Researcher: The site is a mostly helical surface on a DUF2200 domain-containing protein from Candidatus Cryptobacteroides sp., with hydrophobic side chains lying among lysines, arginines and aspartates. How does a 66-residue minibinder cover the greasy parts while accommodating the charges?

Target: MAVNIFEMAFAKVYPCLIAKAERKGRTRDEVLLVTSWMTGYSPEQLEEMLLSDATYGQFLSGAPAMNPARLDVRGKVCGVQVETIEDPMMRDLRTLDKLVDELAKGWTIEKITGKRI

Starting binder: QPEELSEEEEELFEARVEYIVWQFEESGPNDPDLREEIRDFMEELKQYGGPVARRAIEELERLLAQ

Co-folded model of the target and the binder:
Amino acid sequence: MAVNIFEMAFAKVYPCLIAKAERKGRTRDEVLLVTSWMTGYSPEQLEEMLLSDATYGQFLSGAPAMNPARLDVRGKVCGVQVETIEDPMMRDLRTLDKLVDELAKGWTIEKITGKRI
Amino acid sequence: QPEELSEEEEELFEARVEYIVWQFEESGPNDPDLREEIRDFMEELKQYGGPVARRAIEELERLLAQ
């Protein structure tokens, strides 16, 4: 039975993203930084949310200031071309997945956050 | 000598398996980056004993067999 990803706890999904980056030598703070860039949550707000019962869907829908530049994020993550996703919340989920994938592949923060062409 | 997982660690590992299963269903079986992530997680899990780690390894093996 497939799990609805948006109903999973943020406190359970987000550590998976952090672990992916850390296995490749990046830091928790870098994951928080790219997340903050995308969503407008401060790192402190993200840490508080990790201690809460918020769902991953609530994390995405509650973002205080989604960055319009996140829509320039393109490419594959887990076989999916991010820019082709029609559902806005699923696209945002995969955009964050893509940012973390870029960290894991060694991209600089500057390249990840919109200095790309 | 396998290490024991705490209950909190078991919950996090179970959630990580659920997340990977979701990703695998979305991407299909042939994404090389996801397959590498699965193998890396399996190697991490092999350092632990107990039924949660064993079941997680078995589930991940089933994914990789596809």
């Amino acid at each position: 039975m497939a799990v609805n990803i948006f109903e999973m706890a943020f406190a359970k999904v987000y550590p998976c993203l952090i672990a992916k980056a850390e296995r490749k030598g990046r830091t928790r703070d870098e994951v928080l930084l790219v997340t903050s860039w995308m969503t407008g949550y401060s790192p402190e707000q993200l840490e508080e949310m990790l201690l809460s019962d918020a769902t991953y869907g609530q994390f995405l829908s509650g973002a205080p200031a989604m960055n319009p530049a996140r829509l320039d994020v393109r490419g594959k993550v887990c076989g999916v071309q991010v820019e082709t996703i029609e559902d806005p919340m699923m696209r945002d989920l995969r955009t964050l997945d893509k940012l973390v994938d870029e960290l894991a592949k060694g991209w600089t923060i500057e390249k990840i956050t919109g200095k790309r062409i | 000598q396998p290490e024991e997982l705490s209950e909190e660690e078991e919950e996090l590992f179970e959630a990580r398996v659920e997340y990977i299963v979701w990703q695998f269903e979305e991407s299909g079986p042939n994404d090389p980056d996801l397959r590498e992530e699965i193998r890396d997680f399996m190697e991490e899990l092999k350092q632990y004993g107990g039924p949660v780690a064993r079941r997680a390894i078995e589930e991940l093996e089933r994914l990789l067999a596809q």

Modeller: The structures and effects on binding discussed here are all computed, not measured. Each round changes the template, meaning the best binder so far.

Researcher: Ala15 in the binder's first helix rests against target Lys12. Asp40 in its second helix contacts target Arg23 and forms a salt bridge with Lys24. How would binding shift with Ala15 to Glu and Asp40 to Glu?

Modeller: It would likely weaken, so the template stays. No reliable bound arrangement emerges, leaving the cause unclear.

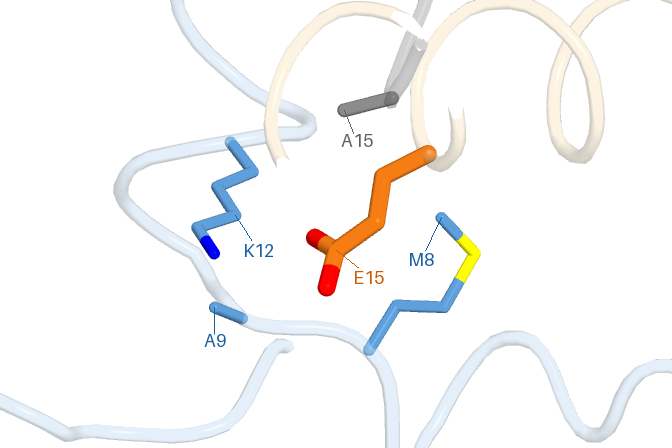
Ala15 to Glu near target Met8, Ala9 and Lys12, with the old side chain gray, the new one orange and target residues blue. Dashes in these pictures mark polar contacts in a single prediction; the description keeps to bonds found in a majority of the models.

Researcher: Gly49 lies in a binder loop with no lasting target contact. Is binding gained or reduced with Gly49 to Ser?

Modeller: Neither; it is predicted to be about unchanged, and the change is dropped. Serine makes no lasting contact either, though binder Glu36 loses its salt bridge to target Lys24.

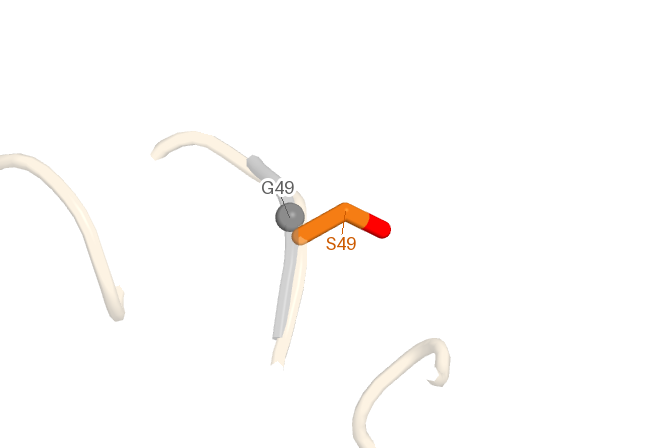
Gly49 to Ser, with no target residue close enough to draw.

Researcher: Phe13, in the first helix, also has no steady contact. Assume Phe13 to Val is introduced. Is binding predicted to drop?

Modeller: No, it is predicted to stay about level. Valine likewise stays off the target, which probably explains it. The template keeps Phe13.

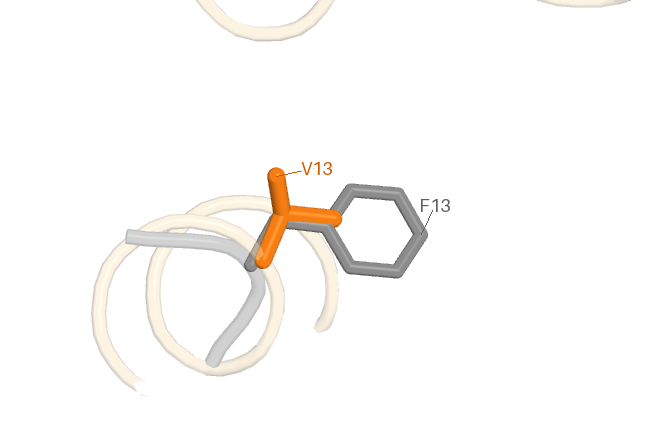
Phe13 to Val, with no target residue near enough to show.

Researcher: Binder Glu26 grazes target Arg94, and Ser27 sits against target Cys78. With Glu26 to Gln and Ser27 to Gly, would the complex be more or less stable?

Modeller: Much more stable, by prediction, and both enter the template. Gln26 brushes target Val80 and Arg94, Gly27 lightly meets the loop from Cys78 to Val80, and binder Asp31 gains packing against Gly79. Removing a side chain may let that loop settle closer, though this round cannot separate the changes.

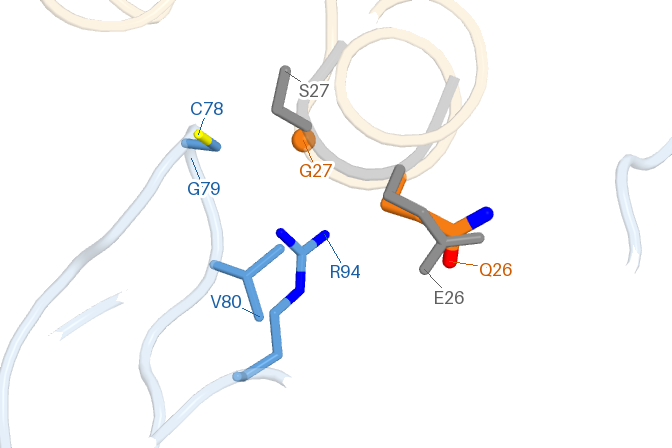
Ser27 to Gly and Glu26 to Gln beside target Cys78, Gly79, Val80 and Arg94.

Researcher: Binder Glu18 lies against target Met8. How would binding respond to Glu18 to Ile?

Modeller: It would probably strengthen, and Ile18 is kept. It reaches target Val3 as well as Met8. A branched hydrocarbon plausibly suits these nonpolar neighbours better than a carboxylate, which is costly to strip of water.

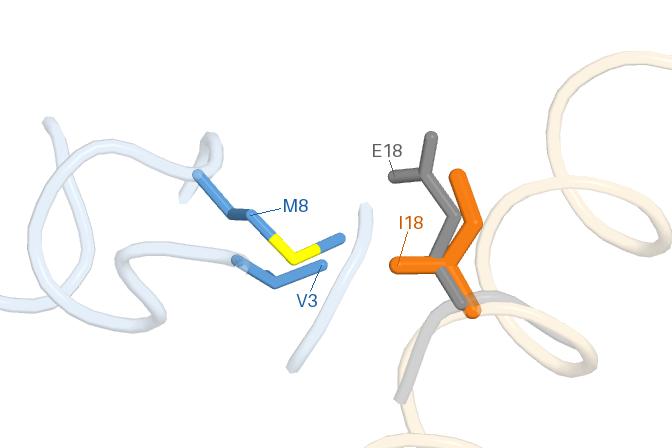
Glu18 to Ile beside target Val3 and Met8.

Researcher: Ala15 contacts target Lys12, while Asp31, in a binder loop, touches target Cys78 and Gly79 and hydrogen-bonds to the Gly79 backbone. Is binding gained or reduced with Ala15 to Glu plus Asp31 to Arg?

Modeller: Sharply reduced in the prediction, so neither is kept. The binder finds no dependable placement. Arginine cannot accept a hydrogen bond as aspartate does, but either change could be responsible.

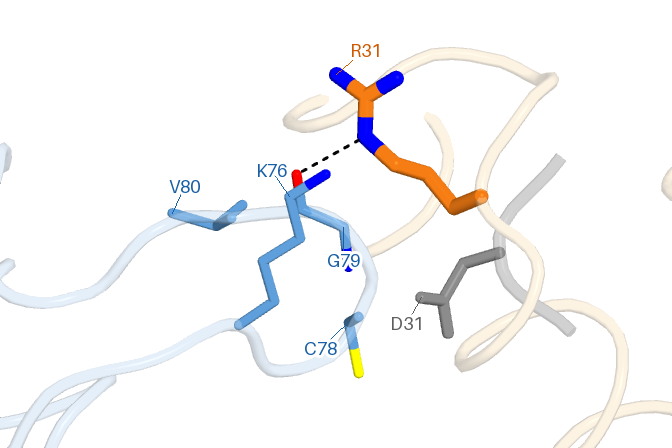
Asp31 to Arg near target Lys76, Cys78, Gly79 and Val80.

Researcher: Binder Gln23 leans on target Cys78. Assume Gln23 to Phe is introduced. Is binding predicted to drop?

Modeller: Yes, it is predicted to drop steeply, and Gln23 stays. The ring touches target Cys78, Arg94 and Asp97, but probably crowds the charged pair without offering hydrogen bonds. Touching more residues need not help.

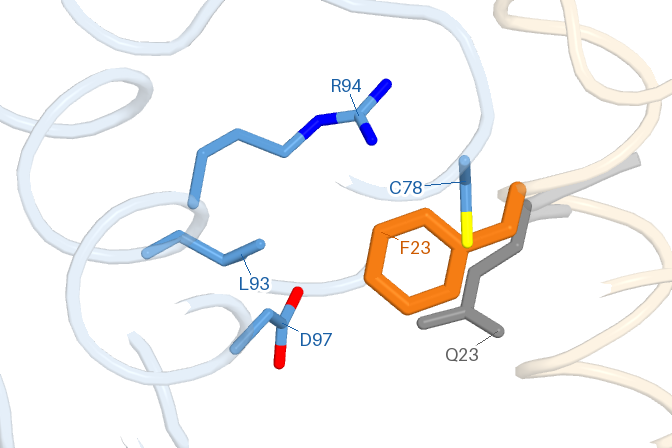
Gln23 to Phe among target Cys78, Leu93, Arg94 and Asp97.

Researcher: Binder Tyr19 nestles against target Ile5, Val13, Cys16 and Leu17 and hydrogen-bonds to Asp97. Binder Glu37 pairs with target Lys20. Would Tyr19 to Phe and Glu37 to Tyr make the complex more or less stable?

Modeller: More stable, as modelled, and both are carried forward. Phe19 keeps the nonpolar contacts, while binder Gln23 takes up hydrogen bonding to Asp97. Tyr37 lies across target Ala19, Lys20 and Arg23 and hydrogen-bonds to the Cys16 backbone. Binder Glu36 gains a salt bridge with Arg23. The new ring's coverage may outweigh the lost charge pair, but neither change is isolated.

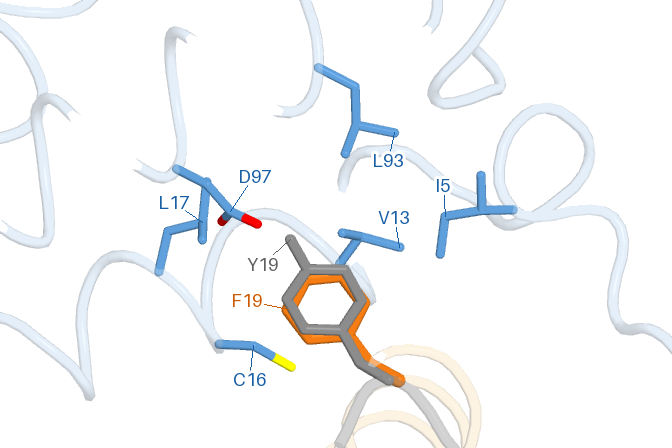
Tyr19 to Phe among target Ile5, Val13, Cys16, Leu17, Leu93 and Asp97.

Researcher: Binder Asp31 holds the target loop at Cys78 and Gly79, and Glu36 forms salt bridges with target Arg23 and Lys24. How would binding shift with Asp31 to Ser and Glu36 to Arg?

Modeller: It would likely weaken greatly, so the template stands. Ser31 retains Cys78 but loses the backbone hydrogen bond, Arg36 makes no lasting contact, and binder Tyr37 leaves Arg23. Both the shorter side chain and a positive charge facing basic residues could contribute.

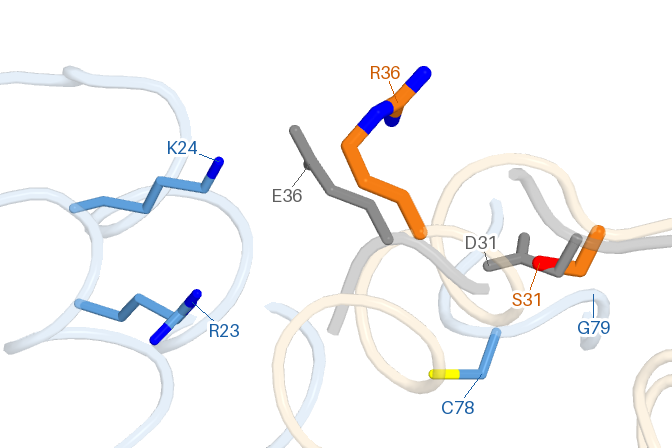
Asp31 to Ser and Glu36 to Arg, with target Arg23, Lys24, Cys78 and Gly79.

Researcher: Binder Leu12 and Ala15 both touch target Lys12. Is binding gained or reduced with Leu12 to Val and Ala15 to Glu?

Modeller: Heavily reduced, by prediction, and both are discarded. Val12 only skims Lys12, while Glu15 meets target Met8 and Lys12 without forming a salt bridge. Binder Glu36 also loses Arg23. Reduced packing or crowding may displace the binder.

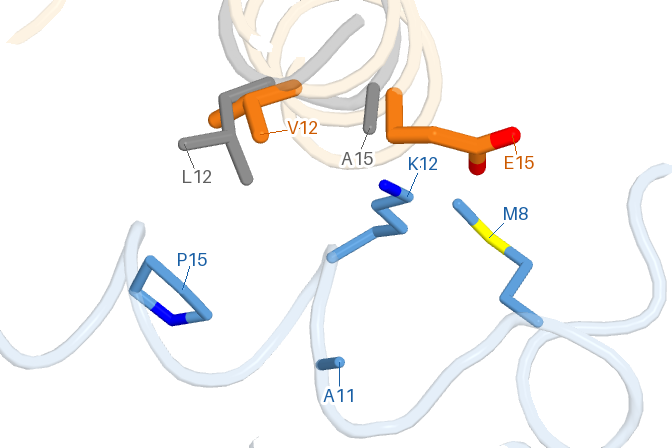
Ala15 to Glu and Leu12 to Val near target Met8, Ala11, Lys12 and Pro15.

Researcher: Binder Tyr37 spans target Cys16, Ala19, Lys20 and Arg23. Assume Tyr37 to Ala is introduced. Is binding predicted to drop?

Modeller: Yes, a large drop is predicted, so Tyr37 remains. Alanine makes no steady contact and binder Glu36 loses Arg23, although Asp40 gains a salt bridge with target Lys24. This single change suggests that tyrosine's packing and hydrogen bond anchor the second helix.

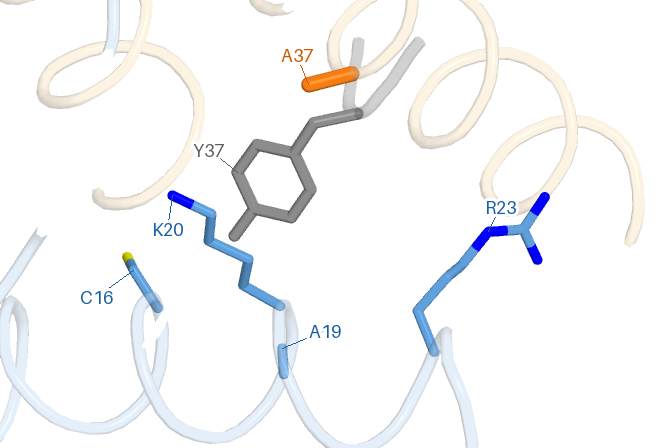
Tyr37 to Ala opposite target Cys16, Ala19, Lys20 and Arg23.

Researcher: Binder Gly27 lightly touches target Cys78, Gly79 and Val80. With Gly27 to Ser, would the complex be more or less stable?

Modeller: Far less stable, as computed, and glycine stays. Serine presses on Cys78 alone, so even a small side chain seems to obstruct the loop. That points to Gly27 as a contributor to the earlier gain alongside Gln26.

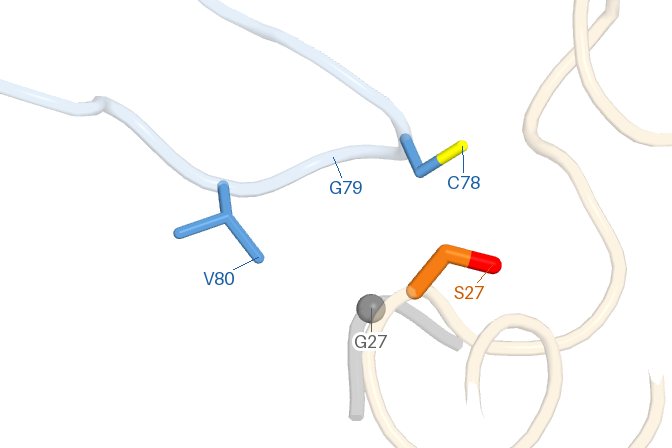
Gly27 to Ser beside target Cys78, Gly79 and Val80.

Researcher: With binder Gly27 facing that loop and Tyr37 covering the target helix around Lys20, how would binding shift with Gly27 to Asn and Tyr37 to Asn?

Modeller: It would probably weaken a great deal, and neither is adopted. Asn27 just reaches target Arg94, and Asn37 keeps only Lys20. Binder Trp22 loses Arg94, Gln23 loses Cys78, and Asp31 loses its bond to Gly79. This fits both single changes, suggesting too much bulk at 27 and too little at 37.

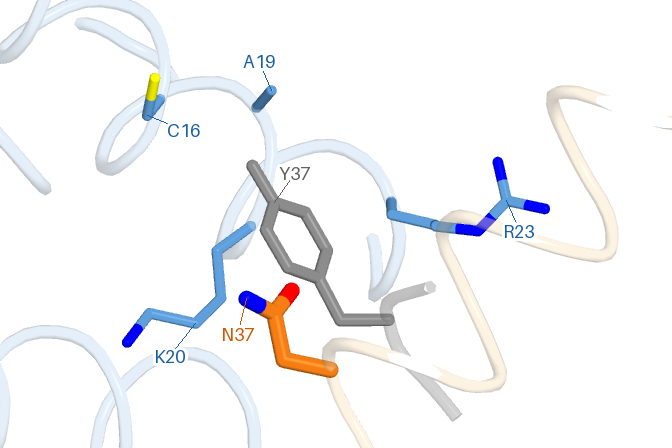
Tyr37 to Asn opposite target Cys16, Ala19, Lys20 and Arg23.

Researcher: Binder Glu11 forms a salt bridge with target Lys12, and Asp40 with target Arg23. Is binding gained or reduced with Glu11 to Ala and Asp40 to Lys?

Modeller: Greatly reduced, the prediction says, so the template holds. There is no trustworthy complex to inspect, but removing two acids that face basic residues is a plausible cause.

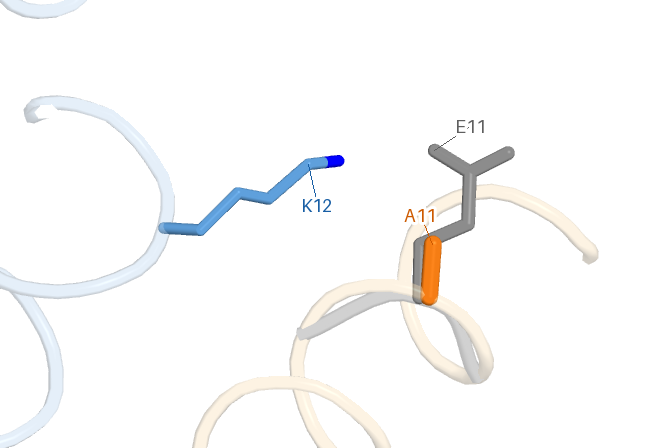
Glu11 to Ala near target Lys12, with the variant laid onto the template's pose.

Researcher: Binder Glu11 and Ala15 both meet target Lys12. Assume Glu11 to Lys and Ala15 to His are introduced. Is binding predicted to drop?

Modeller: Yes, it is predicted to fall sharply, and both are set aside. Lys11 only grazes Lys12, His15 rests against it, and binder Glu36 loses Arg23. Charge repulsion and added bulk are both possible reasons.

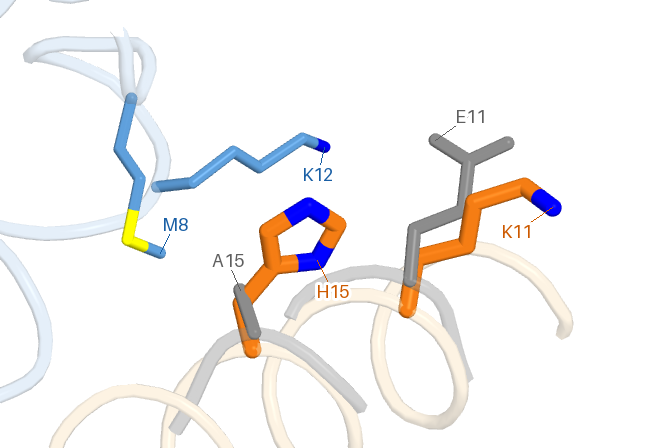
Ala15 to His and Glu11 to Lys near target Met8 and Lys12.

Researcher: Binder Gln23 touches target Cys78 and hydrogen-bonds to Arg94 and Asp97, while Met42 in the second helix has no steady contact. Would Gln23 to Asn and Met42 to Leu make the complex more or less stable?

Modeller: More stable in the prediction, and both join the template. Asn23 keeps Cys78 and the Arg94 bond but not Asp97, Leu42 stays off the target, and binder Phe19 loses Ile5. The contacts don't explain the gain, which could come from either change.

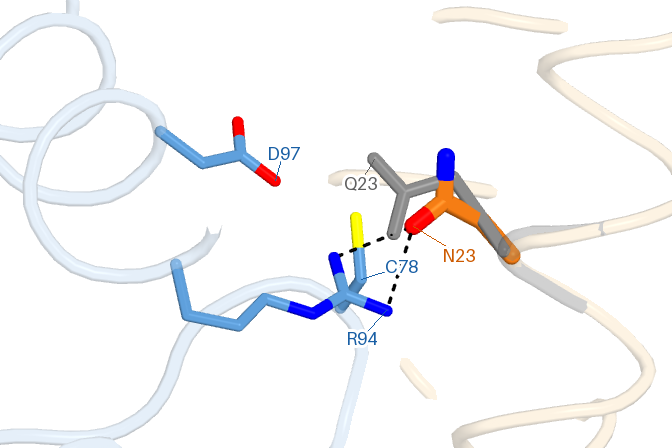
Gln23 to Asn beside target Cys78, Arg94 and Asp97.

Researcher: Which design is best overall?

Modeller: That latest template, predicted to bind far better than the start: QPEELSEEEEELFEARVIFIVWNFEQGGPNDPDLREYIRDFLEELKQYGGPVARRAIEELERLLAQ

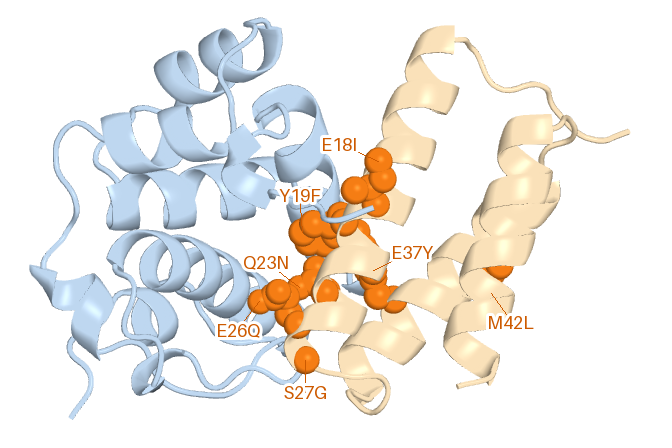
The final complex, with the target pale blue, the binder pale orange and side chains that differ from the start as orange spheres.

Researcher: What does this target want from a binder?

Modeller: The predictions favor a nonpolar core on the first helix, with Ile18 against target Val3 and Met8, Phe19 against Val13, Cys16 and Leu17, and the unvaried Trp22 against Ile5, Met90 and Leu93. Near the target's Cys78 loop, they favor glycine at binder position 27, an amide at 23 and aspartate at 31. On the second helix they favor Tyr37, flanked by acids at 36 and 40 facing the target's basic patch.

They disfavor a side chain at 27, phenylalanine at 23 and a small residue at 37. Enlarging Ala15 or putting positive charges at 11, 31, 36 or 40 also looks unfavorable, though those changes appear only in pairs.